Designing a minibinder against a Jeotgalibacillus sporulation protein

A tyrosine on a beta strand is the landmark of this site on a sporulation protein from Jeotgalibacillus. It offers a binder an aromatic ring to pack against, along with hydroxyl and backbone groups for hydrogen bonding.

Target sequence: MIKKLTNMLSPGKGKVDLVLDQDVLIPGALITGTFYLQGPKKRKKVSRLECDLMAFDPKHLNEKPVEIATTIYMSKEIDRDFFREIPFSYTIPEHLKDKSDQCRYRFRTKLIFEDQVQYIDHDELKAE

Starting binder, 65 residues: VTLEDLEKMIPEARTPGQRKALESFRALMRELLKKYGSEAEAEAEFVRQIENSPLAKKGGIKFPD

Predicted complex (target, then binder):
């Protein structure tokens, strides 16, 4: 049966969350927000936080990275007592102006541990 | 950020460009450790310099507090 794979593929448990101050896609504009990090129950060594701007193409039913928004390199063991707020800022590329009505955009945030476990968060951006 | 932190980050770099940036930051930290009498002073100066660094901005690289 596939239950063991389902347990291994559990979605992010809210251990990383990006809260945006603006949720509308405006090419060329600065978007700001905050990453909220919460450590896992058992102590693990975190490798990095990745935040990527993703574009979903409904024609081809795929999602592709547009740009790395930020990477936060860490080399630290964290546990359930670890809580951290990290400011986020990112300038949306101007070239999206030509494609903003053809694709849906979101930020994909990953908290990646040395054992390759990942917590993932998604934050959709609305069209203007 | 310490020199030891940078040494651990380099093998885990996301892209070759980020690896090069991290290696440059390691070189900078080594220079600052020679210039300043304490690790704390060198690390404070490191943070100040990379906040304004085009390399960090271009690669989208940040370090935690």
């Amino acid at each position: 049966m596939i239950k063991k794979l389902t347990n291994m593929l559990s979605p992010g448990k809210g251990k990383v969350d990006l809260v945006l101050d603006q949720d509308v896609l405006i090419p060329g504009a600065l978007i700001t927000g905050t990453f909220y990090l919460q450590g896992p129950k058992k102590r693990k060594k975190v490798s990095r936080l990745e935040c990527d701007l993703m574009a979903f193409d409904p024609k081809h039913l795929n999602e592709k990275p547009v740009e790395i928004a930020t990477t936060i390199y860490m080399s630290k063991e964290i546990d359930r007592d670890f809580f951290r707020e990290i400011p986020f800022s990112y300038t949306i590329p101007e070239h999206l102006k030509d494609k903003s009505d053809q694709c849906r955009y979101r930020f994909r945030t990953k908290l990646i541990f040395e054992d390759q476990v990942q917590y993932i968060d998604h934050d959709e951006l609305k069209a203007e | 950020v310490t020199l030891e932190d940078l040494e651990k980050m380099i093998p885990e770099a996301r892209t070759p460009g980020q690896r090069k940036a991290l290696e440059s930051f390691r070189a900078l930290m080594r220079e600052l450790l020679k210039k300043y009498g304490s690790e704390a002073e060198a690390e404070a100066e490191f943070v100040r310099q990379i906040e304004n660094s085009p390399l960090a901005k271009k690669g989208g690289i940040k370090f935690p507090d």

All structures and outcomes here are computed predictions, judged at the interface rather than measured. The landmark is target Tyr73, and the binder's tail pairs with its strand. Each variant edits the baseline, meaning the best binder so far, and only improvements are carried forward.

Problem: Is Gln18→Met with Ile61→His harmful or helpful?

Solution: Harmful, the prediction suggests. Binder Gln18 hydrogen-bonds to target Thr71 and Tyr73, and both original residues rest against that tyrosine. Methionine lacks the amide and histidine adds polarity, but the variant cannot be placed reliably, and neither edit can be singled out.

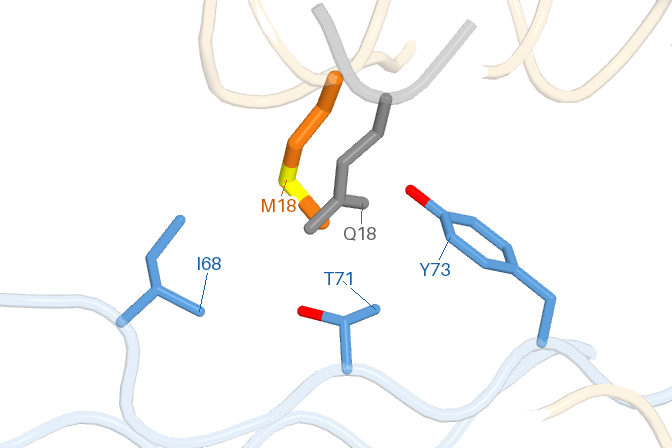
Gln18→Met near target Thr71 and Tyr73, with the old side chain gray, the new one orange and target residues blue. Here and below, any dashes link polar atoms that lie close in one sampled model; a bond that most other predictions lack is treated as absent in the text.

Problem: What does Arg14→Trp with Lys62→Met do to the strength of the complex?

Solution: Weakens it greatly, as modelled. Binder Arg14 forms salt bridges with target Glu50 and Asp52, while binder Lys62 pairs with the target strand and touches its Ile72. The new arrangement is uncertain, though neutral tryptophan cannot replace those salt bridges.

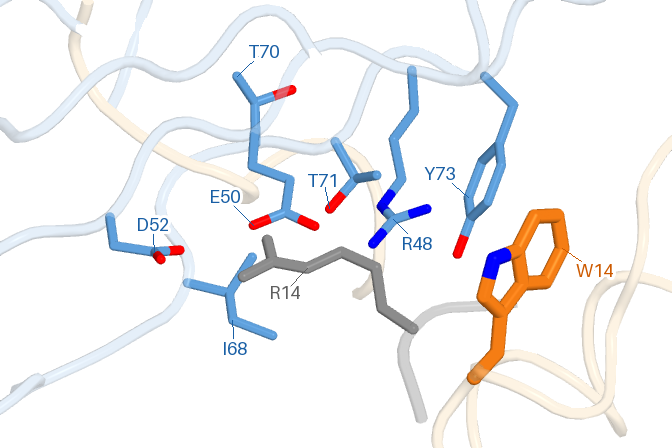
Arg14→Trp overlaid on the baseline pose, near target Glu50 and Asp52.

Problem: In your opinion, does Arg14→Glu with Ile61→Arg push affinity up or down?

Solution: Far down, by prediction. No dependable pose emerges. Glutamate would face the acidic target residues Glu50 and Asp52, and arginine would put a charge where isoleucine packs against target Tyr73. Either could be costly.

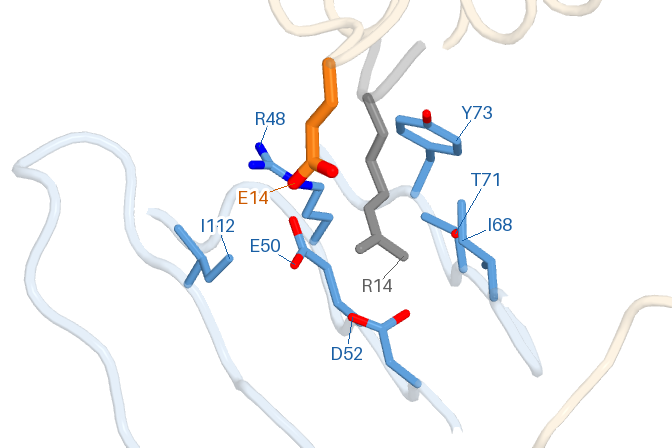
Arg14→Glu overlaid on the baseline pose, near target Arg48, Glu50 and Asp52.

Problem: Say whether Gln18→Met with Gly60→Arg hurts or helps binding.

Solution: It hurts predicted binding. Binder Gly60 makes a backbone hydrogen bond with target Thr71. Losing glycine's flexibility or the Gln18 amide might matter, but the modelled complex is too uncertain to tell.

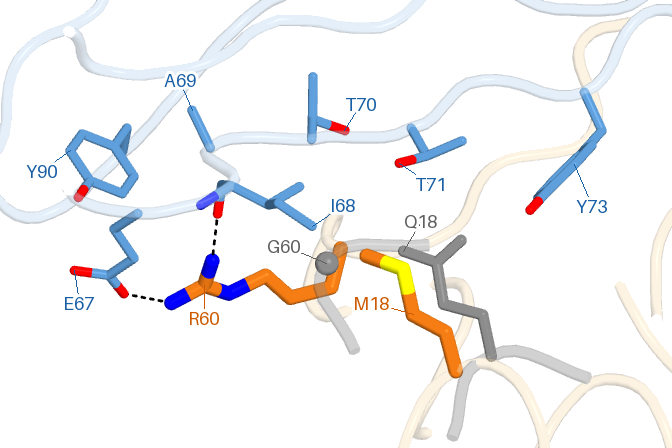
Gly60→Arg and Gln18→Met, with target Glu67, Thr71 and Tyr73.

Problem: Is Met9→Phe harmful or helpful?

Solution: Very helpful, by prediction. In the binder's first helix, methionine lies against target Tyr73 and Met74. Phenylalanine keeps both contacts and also reaches target Ser75, so its broad, rigid ring probably covers this patch better. This variant becomes the baseline.

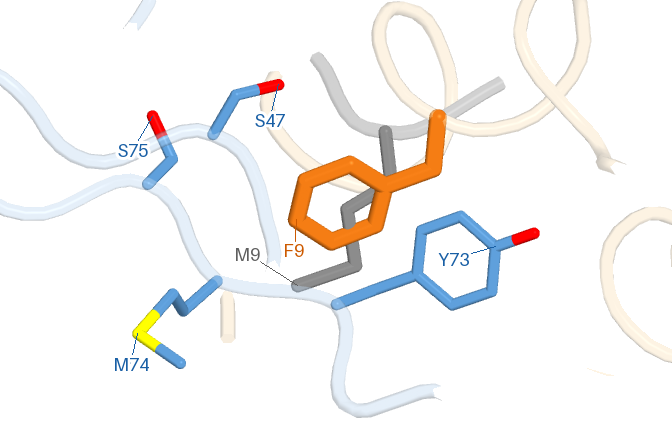
Met9→Phe beside target Tyr73, Met74 and Ser75.

Problem: What does Arg14→Lys with Leu22→Phe do to the strength of the complex?

Solution: Weakens it sharply, as computed. The binder's placement becomes unclear. Lysine keeps the charge but lacks arginine's forked head, which may be needed to engage target Glu50, Asp52 and Thr71 together. Binder Leu22 already touches target Tyr73, so phenylalanine might also crowd it.

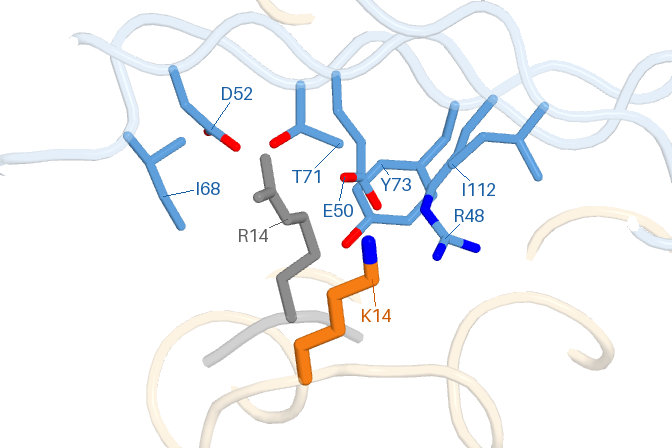
Arg14→Lys overlaid on the baseline pose, near target Glu50, Asp52 and Thr71.

Problem: Would you expect Glu12→Phe to push affinity up or down?

Solution: Down, in the prediction. In the baseline, binder Glu12 hydrogen-bonds to target Ser47 and forms a salt bridge with target Arg48. Phenylalanine merely leans on that arginine. Binder Arg14 also loses its hydrogen bonds to target Thr71 and Tyr73, suggesting that the loop shifts.

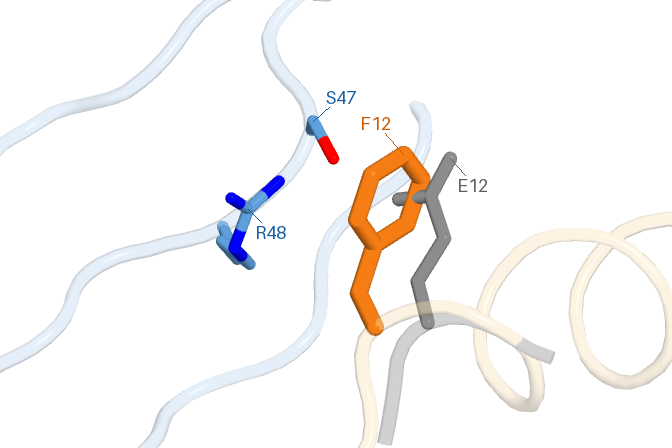
Glu12→Phe beside target Ser47 and Arg48.

Problem: Say whether Phe9→Met with Gly60→Arg hurts or helps binding.

Solution: It hurts predicted binding badly. The arginine gains a salt bridge with target Glu67 and packing against target Ile68, Ala69 and Tyr90, but methionine gives up target Met74 and Ser75. Undoing the earlier gain plausibly contributes, although arginine's own effect is not isolated. Extra contacts do not guarantee improvement.

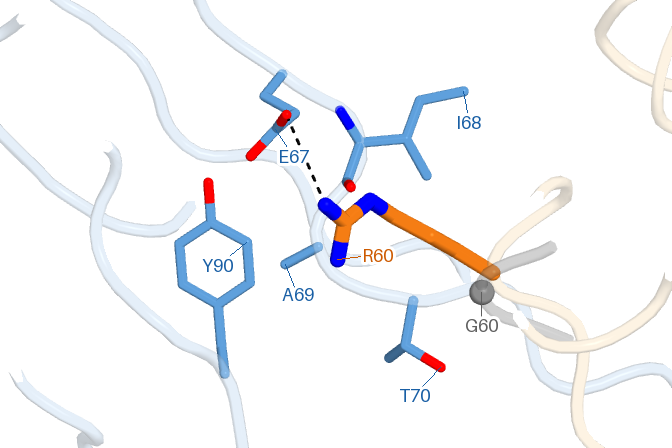
Gly60→Arg among target Glu67, Ile68, Ala69 and Tyr90.

Problem: Is Ile61→Trp harmful or helpful?

Solution: Very harmful, as modelled. Like isoleucine, tryptophan reaches from the binder's strand to target Tyr73, and it also touches target Thr71. These contacts do not explain the loss, though the large ring may fit awkwardly.

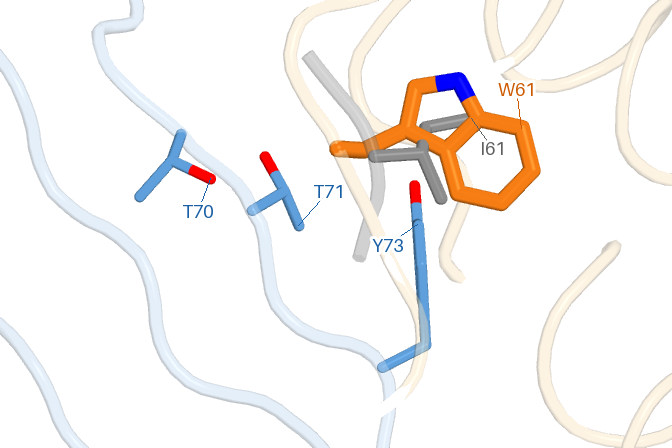
Ile61→Trp beside target Thr70, Thr71 and Tyr73.

Problem: What does Glu12→Tyr do to the strength of the complex?

Solution: Weakens it, by prediction. Like phenylalanine, tyrosine trades polar bonds with target Ser47 and Arg48 for packing against the arginine, and binder Arg14 again loses hydrogen bonds. A hydroxyl seems no substitute for the carboxylate.

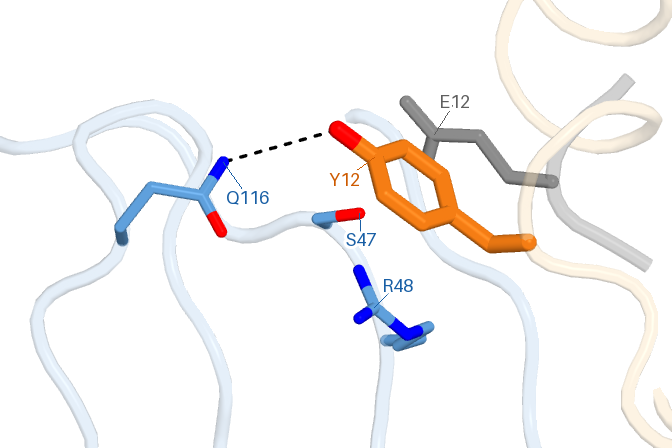
Glu12→Tyr near target Ser47, Arg48 and Gln116.

Problem: Which way do you think Ile61→Tyr pushes affinity?

Solution: Steeply down, as computed. Isoleucine's contact with target Tyr73 gives way to an uncertain pose. Together with the tryptophan result, this suggests that the position suits a compact aliphatic side chain.

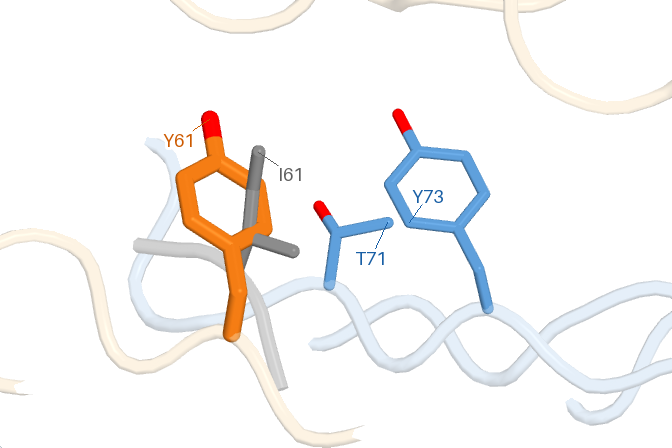
Ile61→Tyr beside target Thr71 and Tyr73.

Problem: Say whether Gln18→Thr hurts or helps binding.

Solution: It hurts predicted binding severely. Threonine is polar but probably too short to reach from the binder's second helix to glutamine's partners, target Thr71 and Tyr73. There is no reliable structure to confirm this.

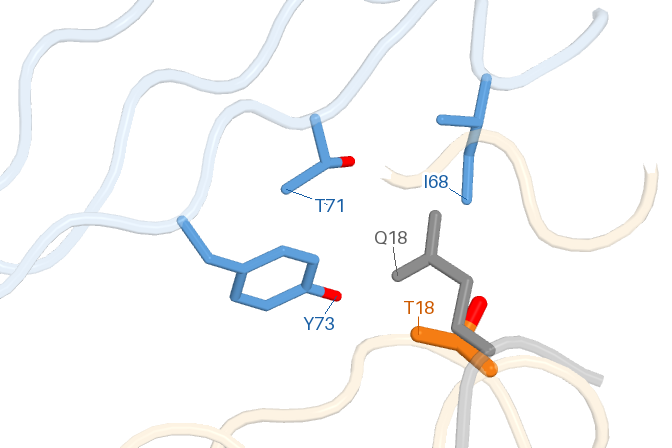
Gln18→Thr near target Ile68, Thr71 and Tyr73.

Problem: Is Asp65→His harmful or helpful?

Solution: Neither, the prediction suggests. The binder's terminal residue only grazes target Arg84 in either form, which may be why its chemistry matters little. The baseline keeps aspartate.

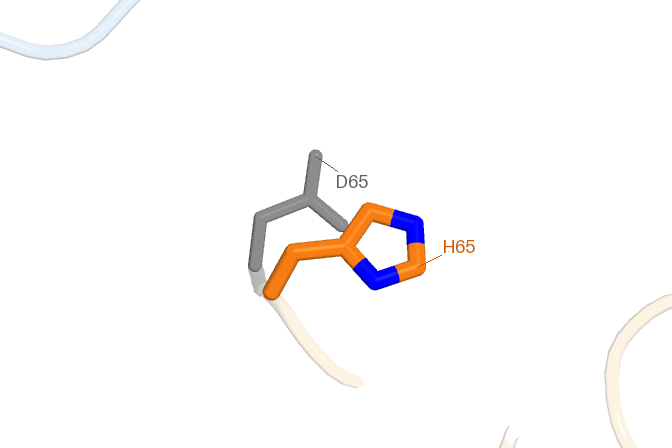
Asp65→His, with no target residue close enough to draw.

Problem: What does Lys8→Leu do to the strength of the complex?

Solution: Weakens it greatly, as modelled. Binder Lys8 sits near the like charge of target Lys45, but in this baseline it also forms a salt bridge with target Glu114. Losing that attraction may outweigh any relief from repulsion, though the variant's pose is unresolved.

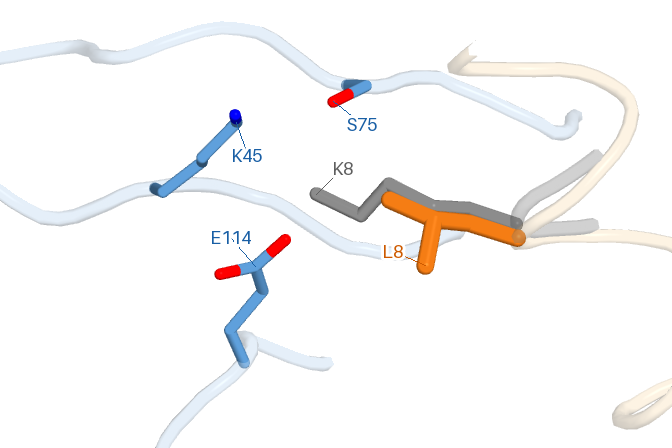
Lys8→Leu overlaid on the baseline pose, near target Lys45 and Glu114.

Problem: In your view, does Ala13→Met with Arg14→Glu push affinity up or down?

Solution: Far down, by prediction. Binder Ala13 only brushes target Tyr73, whereas its neighbor pairs with target Glu50 and Asp52. Charge reversal is a plausible cause, but with paired edits and no trustworthy pose, methionine's bulk cannot be excluded.

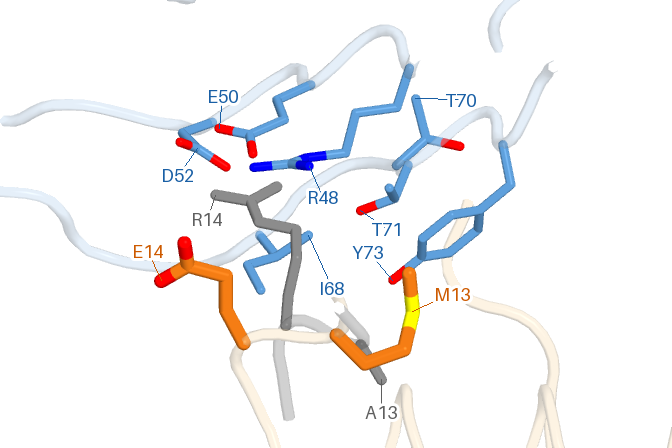
Ala13→Met and Arg14→Glu overlaid on the baseline pose, near target Glu50, Asp52 and Tyr73.

Problem: Say whether Gly60→Ala with Pro64→Phe hurts or helps binding.

Solution: It helps predicted binding. Proline touches target Ile72 and Met74, while phenylalanine spreads across target Met74, Lys76, Phe82, Arg84 and Ile86. It also adds a backbone hydrogen bond with target Tyr73, plausibly through the amide hydrogen that proline lacks. Alanine keeps the backbone bond to target Thr71 but loses one to target Thr70, and binder Lys62 loses its bond to target Pro87. The credit cannot be divided, and both edits join the baseline.

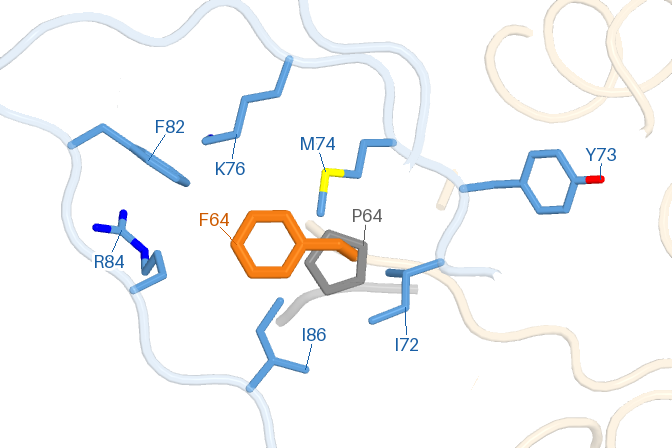
Pro64→Phe among target Met74, Lys76, Phe82, Arg84 and Ile86.

Problem: Is Gly59→Tyr harmful or helpful?

Solution: Helpful, as computed. Neither residue makes lasting contact with the target, so the interface offers no explanation. Replacing glycine might steady the binder's helix here. The edit is kept.

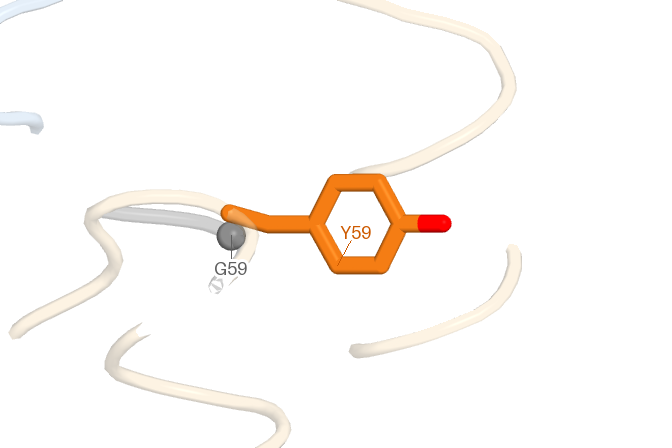
Gly59→Tyr, with no target residue close enough to draw.

The best design carries Met9→Phe, Gly59→Tyr, Gly60→Ala and Pro64→Phe. It is predicted to be far better than the start, with a confidently modelled interface.

Final sequence: VTLEDLEKFIPEARTPGQRKALESFRALMRELLKKYGSEAEAEAEFVRQIENSPLAKKYAIKFFD

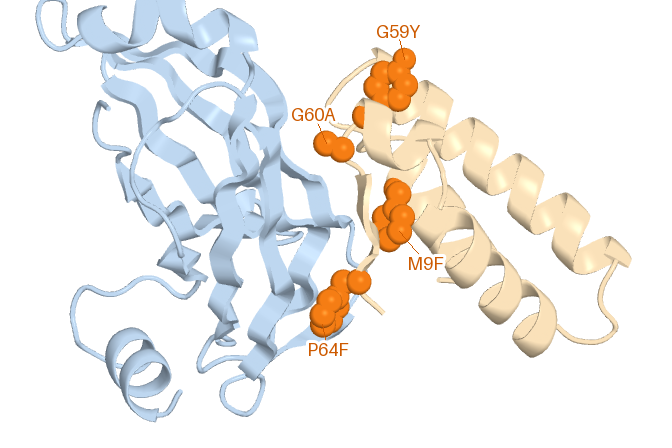
The final complex, with the target pale blue, the binder pale orange and the changed side chains as orange spheres.

The predictions favor a binder that surrounds target Tyr73 and pairs with its strand. Binder Phe9, Leu22, Ile61 and Phe63 supply hydrophobic packing, Gln18 adds a long polar side chain, and binder positions 60, 62 and 64 provide backbone hydrogen bonds. An aromatic ring at binder position 9 is the clearest single gain. Ala60 with Phe64 is favored as a pair, and Tyr59 for reasons the contacts leave open.

They also favor keeping binder Arg14 opposite target Glu50 and Asp52, although it is never edited alone, and keeping binder Lys8 and Glu12 charged, although their salt bridges are absent from the final model. The binder changes they disfavor are large aromatics at 12 or 61, leucine at 8, and a shortening to threonine at 18.